The target was HypA, a nickel metallochaperone from Escherichia: MHELSIAQSMIEQLENNSLIYGYNKVSFVLIEVGNLACIETESLMFCLDIVSKGTLAENATFAVQKKRANAWCFICEKNVEINDDHNTCPTCDTTKIHIDNSATILIKKIEVE

The starting design was a 63-residue minibinder: SNPFRSKSKAERAELSERLTTESQGLLARLRAVKKDGKDPALAYRLLETINRLVGINYMVKQA

Predicted starting complex, target first:
Amino acid sequence: MHELSIAQSMIEQLENNSLIYGYNKVSFVLIEVGNLACIETESLMFCLDIVSKGTLAENATFAVQKKRANAWCFICEKNVEINDDHNTCPTCDTTKIHIDNSATILIKKIEVE
Amino acid sequence: SNPFRSKSKAERAELSERLTTESQGLLARLRAVKKDGKDPALAYRLLETINRLVGINYMVKQA
């Protein structure tokens, strides 16, 4: 499962950040997922529940928030938000856009003990 | 086509618990093997096995 690798990455990130920010236990994690990411949310949360056992995130609550992707439209010469898999400008319907692929899945917020 | 739909709710719960326990045991082993760093082939095979078990477990839960 692609989601298993993502879940392992997120737990590693939480553990690495615990050394930097000085927390020992995570109780809540808000995950932001780009609407163009090929991620099944239910599967990701299932994987996180399994992978978190024996880590500082054991028994943490995981939540997912979807986010619209940003793109630059070369015709409109502005940033636009795209919300579908057509990958076209919502204003002028051109395919001449540059989609920002950065940070399509990220930890947006945590609550620690 | 979910092959676990013919199982009872109790049978699926038992199978899921067993798959979860086994997967978590293999995850602990994978973490130890990766920390040692001396056997990347074993780490890869452990990850493949874990991925298969977690995938089966998800099918069980979706039934």
């Amino acid at each position: 499962m692609h989601e298993l690798s993502i879940a392992q990455s997120m737990i590693e990130q939480l553990e690495n950040n615990s050394l930097i920010y000085g927390y020992n236990k995570v109780s809540f994690v808000l995950i932001e997922v780009g609407n163009l990411a090929c991620i099944e949310t239910e599967s990701l949360m299932f994987c996180l529940d399994i992978v978190s056992k024996g880590t500082l995130a054991e028994n943490a609550t995981f939540a997912v928030q979807k986010k619209r992707a940003n793109a630059w439209c070369f015709i409109c010469e502005k940033n636009v938000e795209i919300n579908d898999d057509h990958n076209t400008c919502p204003t002028c319907d051109t395919t001449k856009i540059h989609i920002d692929n950065s940070a399509t899945i990220l930890i947006k917020k945590i609550e620690v003990e | 086509s979910n092959p676990f739909r013919s199982k009872s709710k109790a049978e699926r719960a038992e199978l899921s618990e067993r798959l979860t326990t086994e997967s978590q045991g293999l995850l602990a082993r994978l973490r130890a093997v990766k920390k040692d760093g001396k056997d990347p082939a074993l780490a890869y095979r452990l990850l493949e096995t874990i991925n298969r078990l977690v995938g089966i477990n998800y099918m069980v839960k979706q039934a």

The site on HypA combined nonpolar residues (Met1, Leu4, Phe46, Ile50 and Val51) with polar and charged ones (Gln8, Glu40, Glu42, Ser43 and Lys53). The binder faced it with two helices, and each step mutated the working design, the best binder up to that point. None of these binders was made or assayed; all structures and binding effects are computed predictions.

## Step 1: Lys61 to Tyr

Lys61, on the binder's second helix, lay against target Phe46. With tyrosine there, the modelled interface improved, and the mutation was kept. Tyr61 touched target Phe46 and Glu42 and hydrogen-bonded to the latter, while binder Tyr58 gained hydrogen bonds to target Glu40 and the Ser43 backbone. An aromatic ring probably suited the phenylalanine better than a flexible, charged chain.

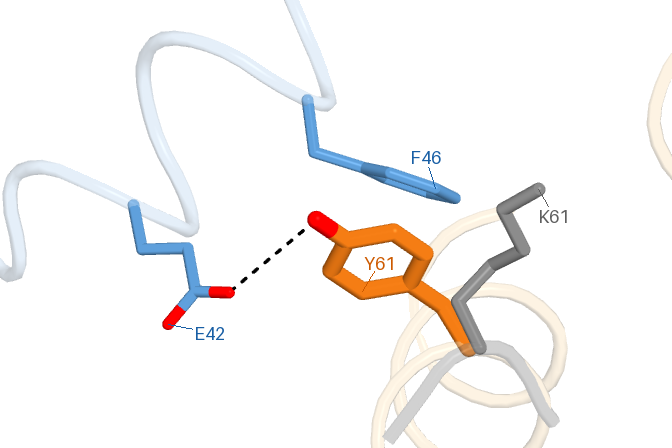
Lys61 to Tyr beside target Glu42 and Phe46, with the old side chain gray, the new one orange and target residues blue. Each close-up shows one of several predicted models, with close polar atoms joined by dashes; the description keeps to bonds found in a majority of the models.

## Step 2: Arg31 to Val

Arg31, on the binder's first helix, hydrogen-bonded to the backbone of target Val51. The valine variant was predicted to bind far more weakly and was dropped. It could not be placed reliably on HypA, perhaps because a short, nonpolar side chain offers neither arginine's reach nor its polar tip.

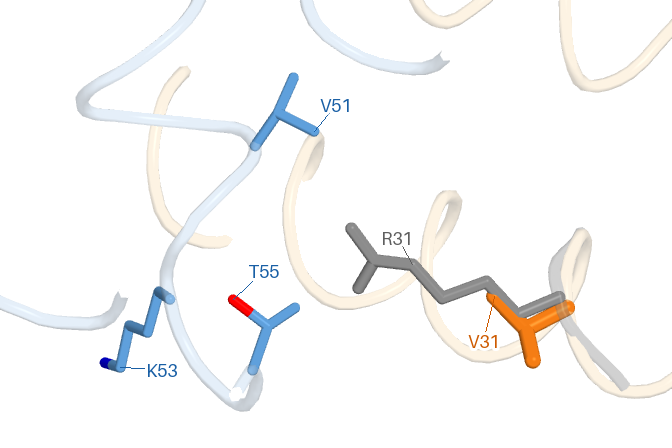
Arg31 to Val, overlaid on the earlier design's pose, near target Val51, Lys53 and Thr55.

## Step 3: Arg31 to Gln

The same arginine, bonded to target Val51, next became glutamine. The modelled interface deteriorated sharply, so Arg31 stayed. No dependable binding arrangement emerged. Glutamine can donate hydrogen bonds but is shorter and uncharged, suggesting that polarity alone was insufficient.

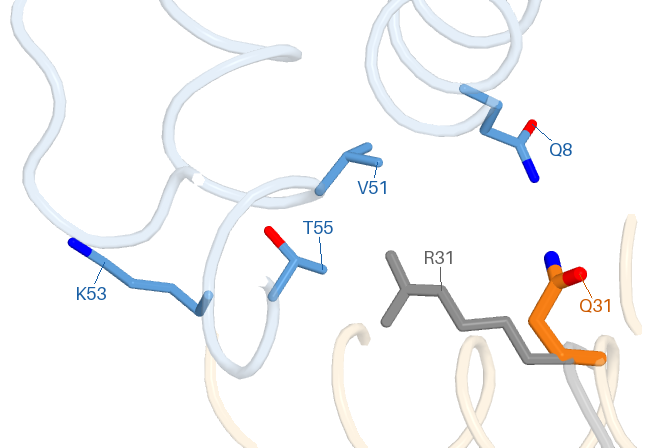
Arg31 to Gln with target Gln8, Val51, Lys53 and Thr55.

## Step 4: Gln62 to Tyr

Gln62, near the end of the binder's second helix, only grazed target Glu40. Tyrosine weakened predicted binding and was not kept. It brushed target Glu42 and Phe46, while binder Tyr58 lost its hydrogen bonds and its contact with target Glu42. The added ring may have disturbed a useful neighbor while contributing little itself.

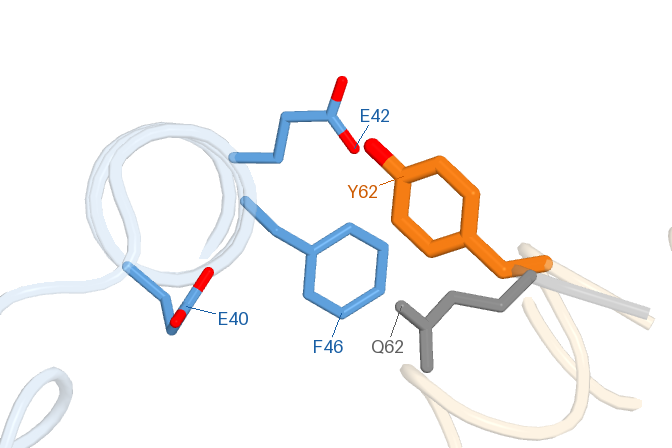
Gln62 to Tyr with target Glu40, Glu42 and Phe46.

## Step 5: Arg31 to Asn

Asparagine replaced binder Arg31, the hydrogen-bond partner of target Val51. This variant was expected to bind more weakly and was set aside. Its position on HypA was uncertain, but asparagine plausibly lacked the length or charge to stand in for arginine.

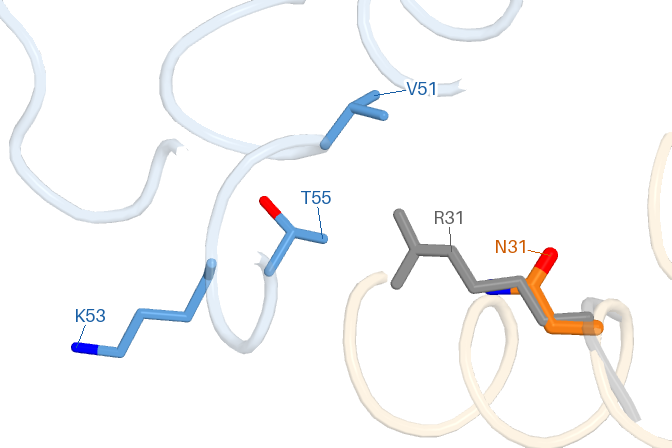
Arg31 to Asn with target Val51, Lys53 and Thr55.

## Step 6: Ile50 to Lys

The binder's own Ile50, on the second helix, rested against target Leu4. Lysine made the modelled interface deteriorate greatly, and isoleucine remained. There was no trustworthy complex to inspect, though placing a charge against a leucine would probably cost hydration without supplying a partner.

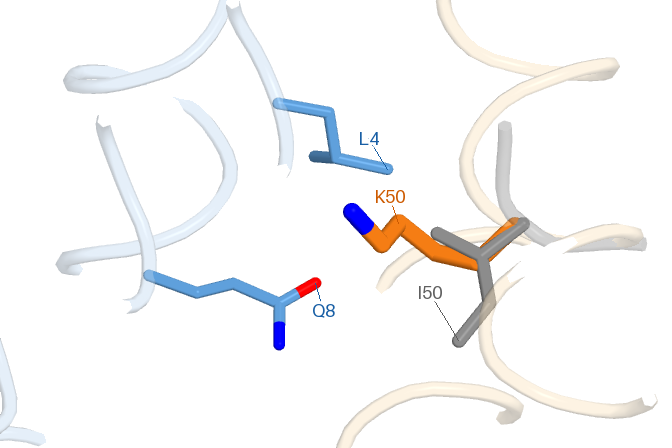
Binder Ile50 to Lys, overlaid on the earlier design's pose, near target Leu4 and Gln8.

## Step 7: Gln24 to Val

On the binder's first helix, Gln24 hydrogen-bonded to the backbone of target Ile50 and touched target Lys53. The valine variant was predicted to bind more tightly and became the working design. Val24 gave up the bond but still met Lys53, now joined by binder Thr20, while binder Leu27 lost contact with target Gln8. Compact packing along the lysine's hydrocarbon stem may have outweighed these losses.

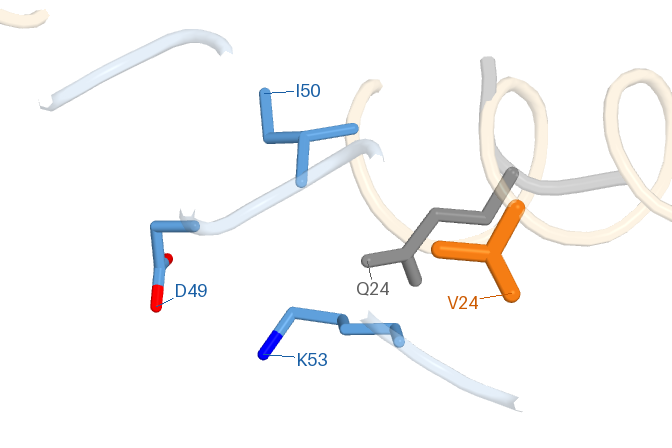
Gln24 to Val with target Asp49, Ile50 and Lys53.

## Step 8: Tyr61 to Arg

Binder Tyr61 contacted target Phe46 and Glu42, hydrogen-bonding to the glutamate. With arginine, the modelled interface deteriorated, so tyrosine was retained. Arg61 kept only the Phe46 contact and formed no salt bridge with Glu42. As with the original lysine, a positive charge seemed less useful here than a ring.

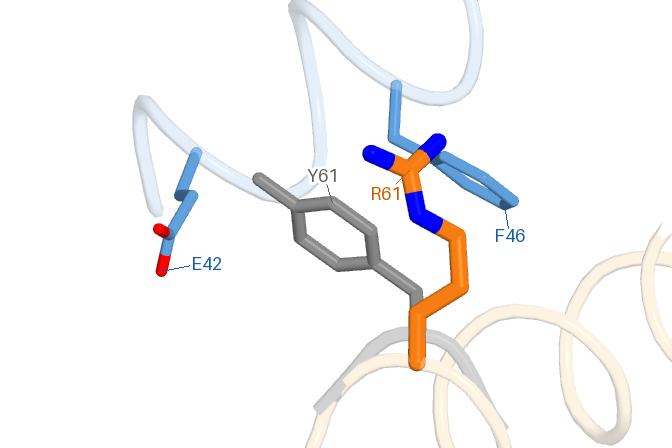
Tyr61 to Arg with target Glu42 and Phe46.

## Step 9: Arg31 to Val

Binder Arg31, still bonded to the backbone of target Val51, was again changed to valine, now with Val24 present. Predicted binding was much weaker, and the variant was discarded. Again no reliable placement was found, suggesting that Val24 could not make up for the missing arginine.

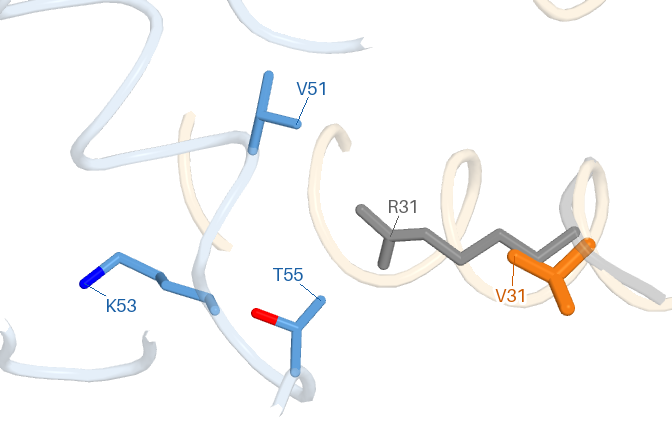
Arg31 to Val, superimposed on the earlier design's pose, beside target Val51, Lys53 and Thr55.

## Step 10: Asn57 to Met

Asn57, on the binder's second helix, sat against target Phe46. The modelled interface deteriorated with methionine, which was not carried forward. Met57 reached target Phe46 and Ile50, but binder Val54 lost contact with that isoleucine, and binder Tyr61 lost its hydrogen bond to target Glu42. The longer side chain may have crowded its neighbors.

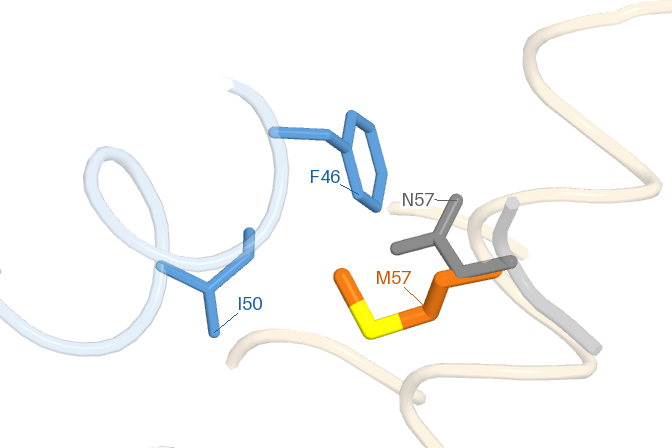
Asn57 to Met with target Phe46 and Ile50.

## Step 11: Tyr58 to Ile

Binder Tyr58, on the second helix, spanned target Met1, Glu42, Ser43 and Phe46 and hydrogen-bonded to the serine's backbone. The isoleucine variant was predicted to bind far more weakly, so Tyr58 stayed. Ile58 lost that bond and the Glu42 contact, and binder Tyr61 also parted from Glu42. A shorter, branched side chain without a hydroxyl apparently could not support this cluster.

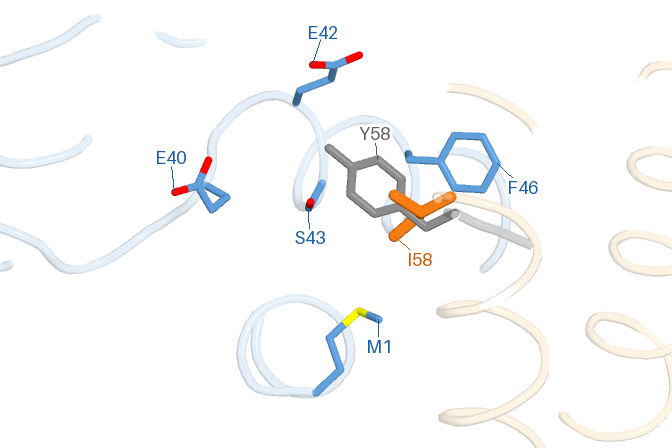
Tyr58 to Ile with target Met1, Glu40, Glu42, Ser43 and Phe46.

## Step 12: Leu47 to Gln

Leu47, on the binder's second helix, made only glancing contact with target Leu4 and Gln8. Glutamine improved the modelled interface greatly and joined the working design. Gln47 hydrogen-bonded to target Gln8, and binder Leu27 regained its contact there. Giving Gln8 a polar partner probably drove the gain, even though binder Asn51 and Val54 lost their contacts with target Met1, and Asn51 eased away from target Leu4.

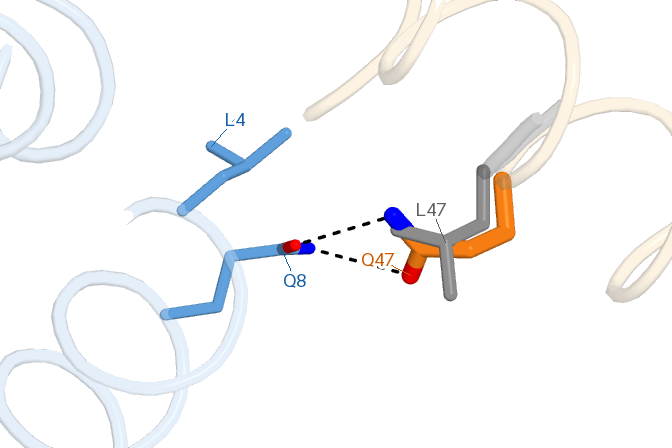
Leu47 to Gln with target Leu4 and Gln8.

## Step 13: Tyr61 to Phe

This mutation removed the hydroxyl from binder Tyr61, which hydrogen-bonded to target Glu42 and lay against target Phe46. Predicted binding was essentially unchanged, and the working design kept tyrosine. Phe61 still touched both residues, suggesting that the ring mattered most, although a new hydrogen bond from binder Tyr58 to Glu42 may have compensated.

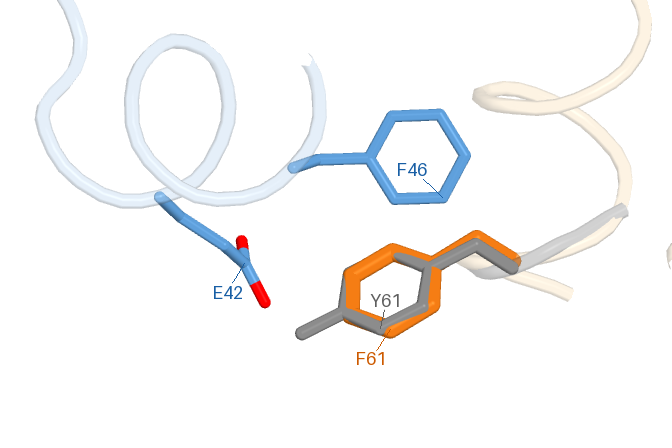
Tyr61 to Phe with target Glu42 and Phe46.

## Step 14: Asn57 to Gly

Glycine removed the side chain of binder Asn57, which contacted target Phe46. The modelled interface held about level, and Asn57 remained. Gly57 scarcely reached Phe46, but binder Val54 now met it, and binder Tyr58 settled against target Glu40 and Glu42, possibly offsetting the loss. Binder Arg31 also lost its hydrogen bond, so that bond may not fully explain the arginine's value.

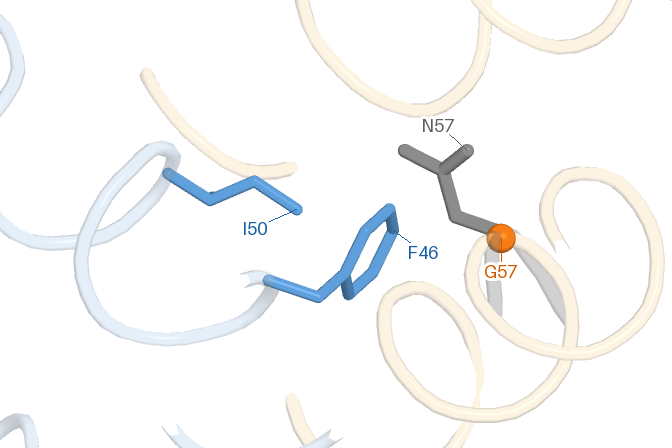
Asn57 to Gly with target Phe46 and Ile50.

## Step 15: Arg12 to Lys

Arg12, on the binder's first helix, had no lasting contact with HypA. Lysine left predicted binding about the same and was not adopted. It made no persistent contact either, consistent with a charge-preserving swap away from the interface.

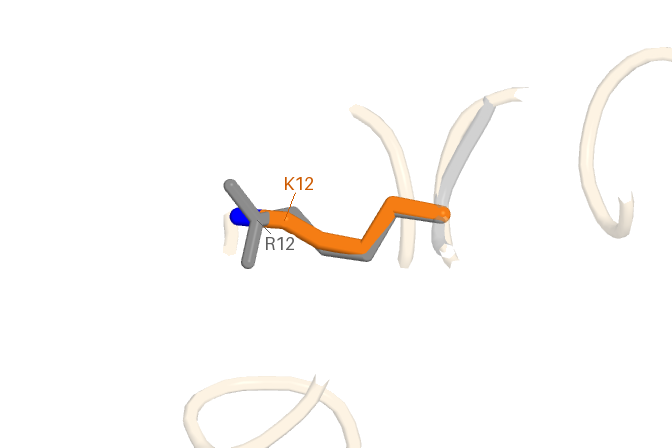
Arg12 to Lys, with no target residue near enough to draw.

## Step 16: Asn51 to Glu

Asn51, on the binder's second helix, now only skimmed target Leu4. With glutamate, the modelled interface neither improved nor deteriorated appreciably, so asparagine stayed. Glu51 leaned more fully on Leu4, but the contacts do not explain why this brought no gain.

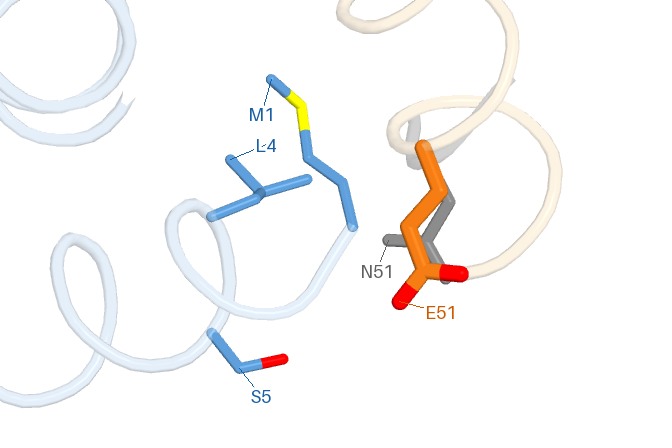
Asn51 to Glu with target Met1, Leu4 and Ser5.

## What the predictions favor

The best design overall carried Lys61 to Tyr, Gln24 to Val and Leu47 to Gln, and was predicted to bind far more tightly than the start.

Its sequence was: SNPFRSKSKAERAELSERLTTESVGLLARLRAVKKDGKDPALAYRLQETINRLVGINYMVYQA

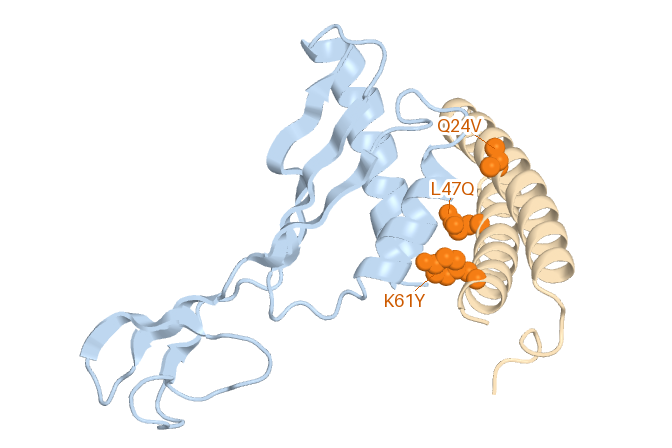
The final complex, with HypA pale blue, the binder pale orange and side chains that differ from the start as orange spheres.

The predictions favor aromatic residues at binder positions 58 and 61, around target Phe46 and Glu42: tyrosine at 58, and tyrosine or phenylalanine at 61. They also favor glutamine at 47 to hydrogen-bond with target Gln8, a compact valine at 24 against target Lys53, and arginine at 31 reaching the backbone of target Val51. Nonpolar binder Leu27 and Val54 covered target Val51 and Leu4, though neither position was varied.

On the binder, the predictions argue against shorter, uncharged residues at 31, positive charges at 50 or 61, isoleucine at 58, and extra bulk at 57 or 62, where new contacts came at the expense of the neighboring tyrosines' hydrogen bonds.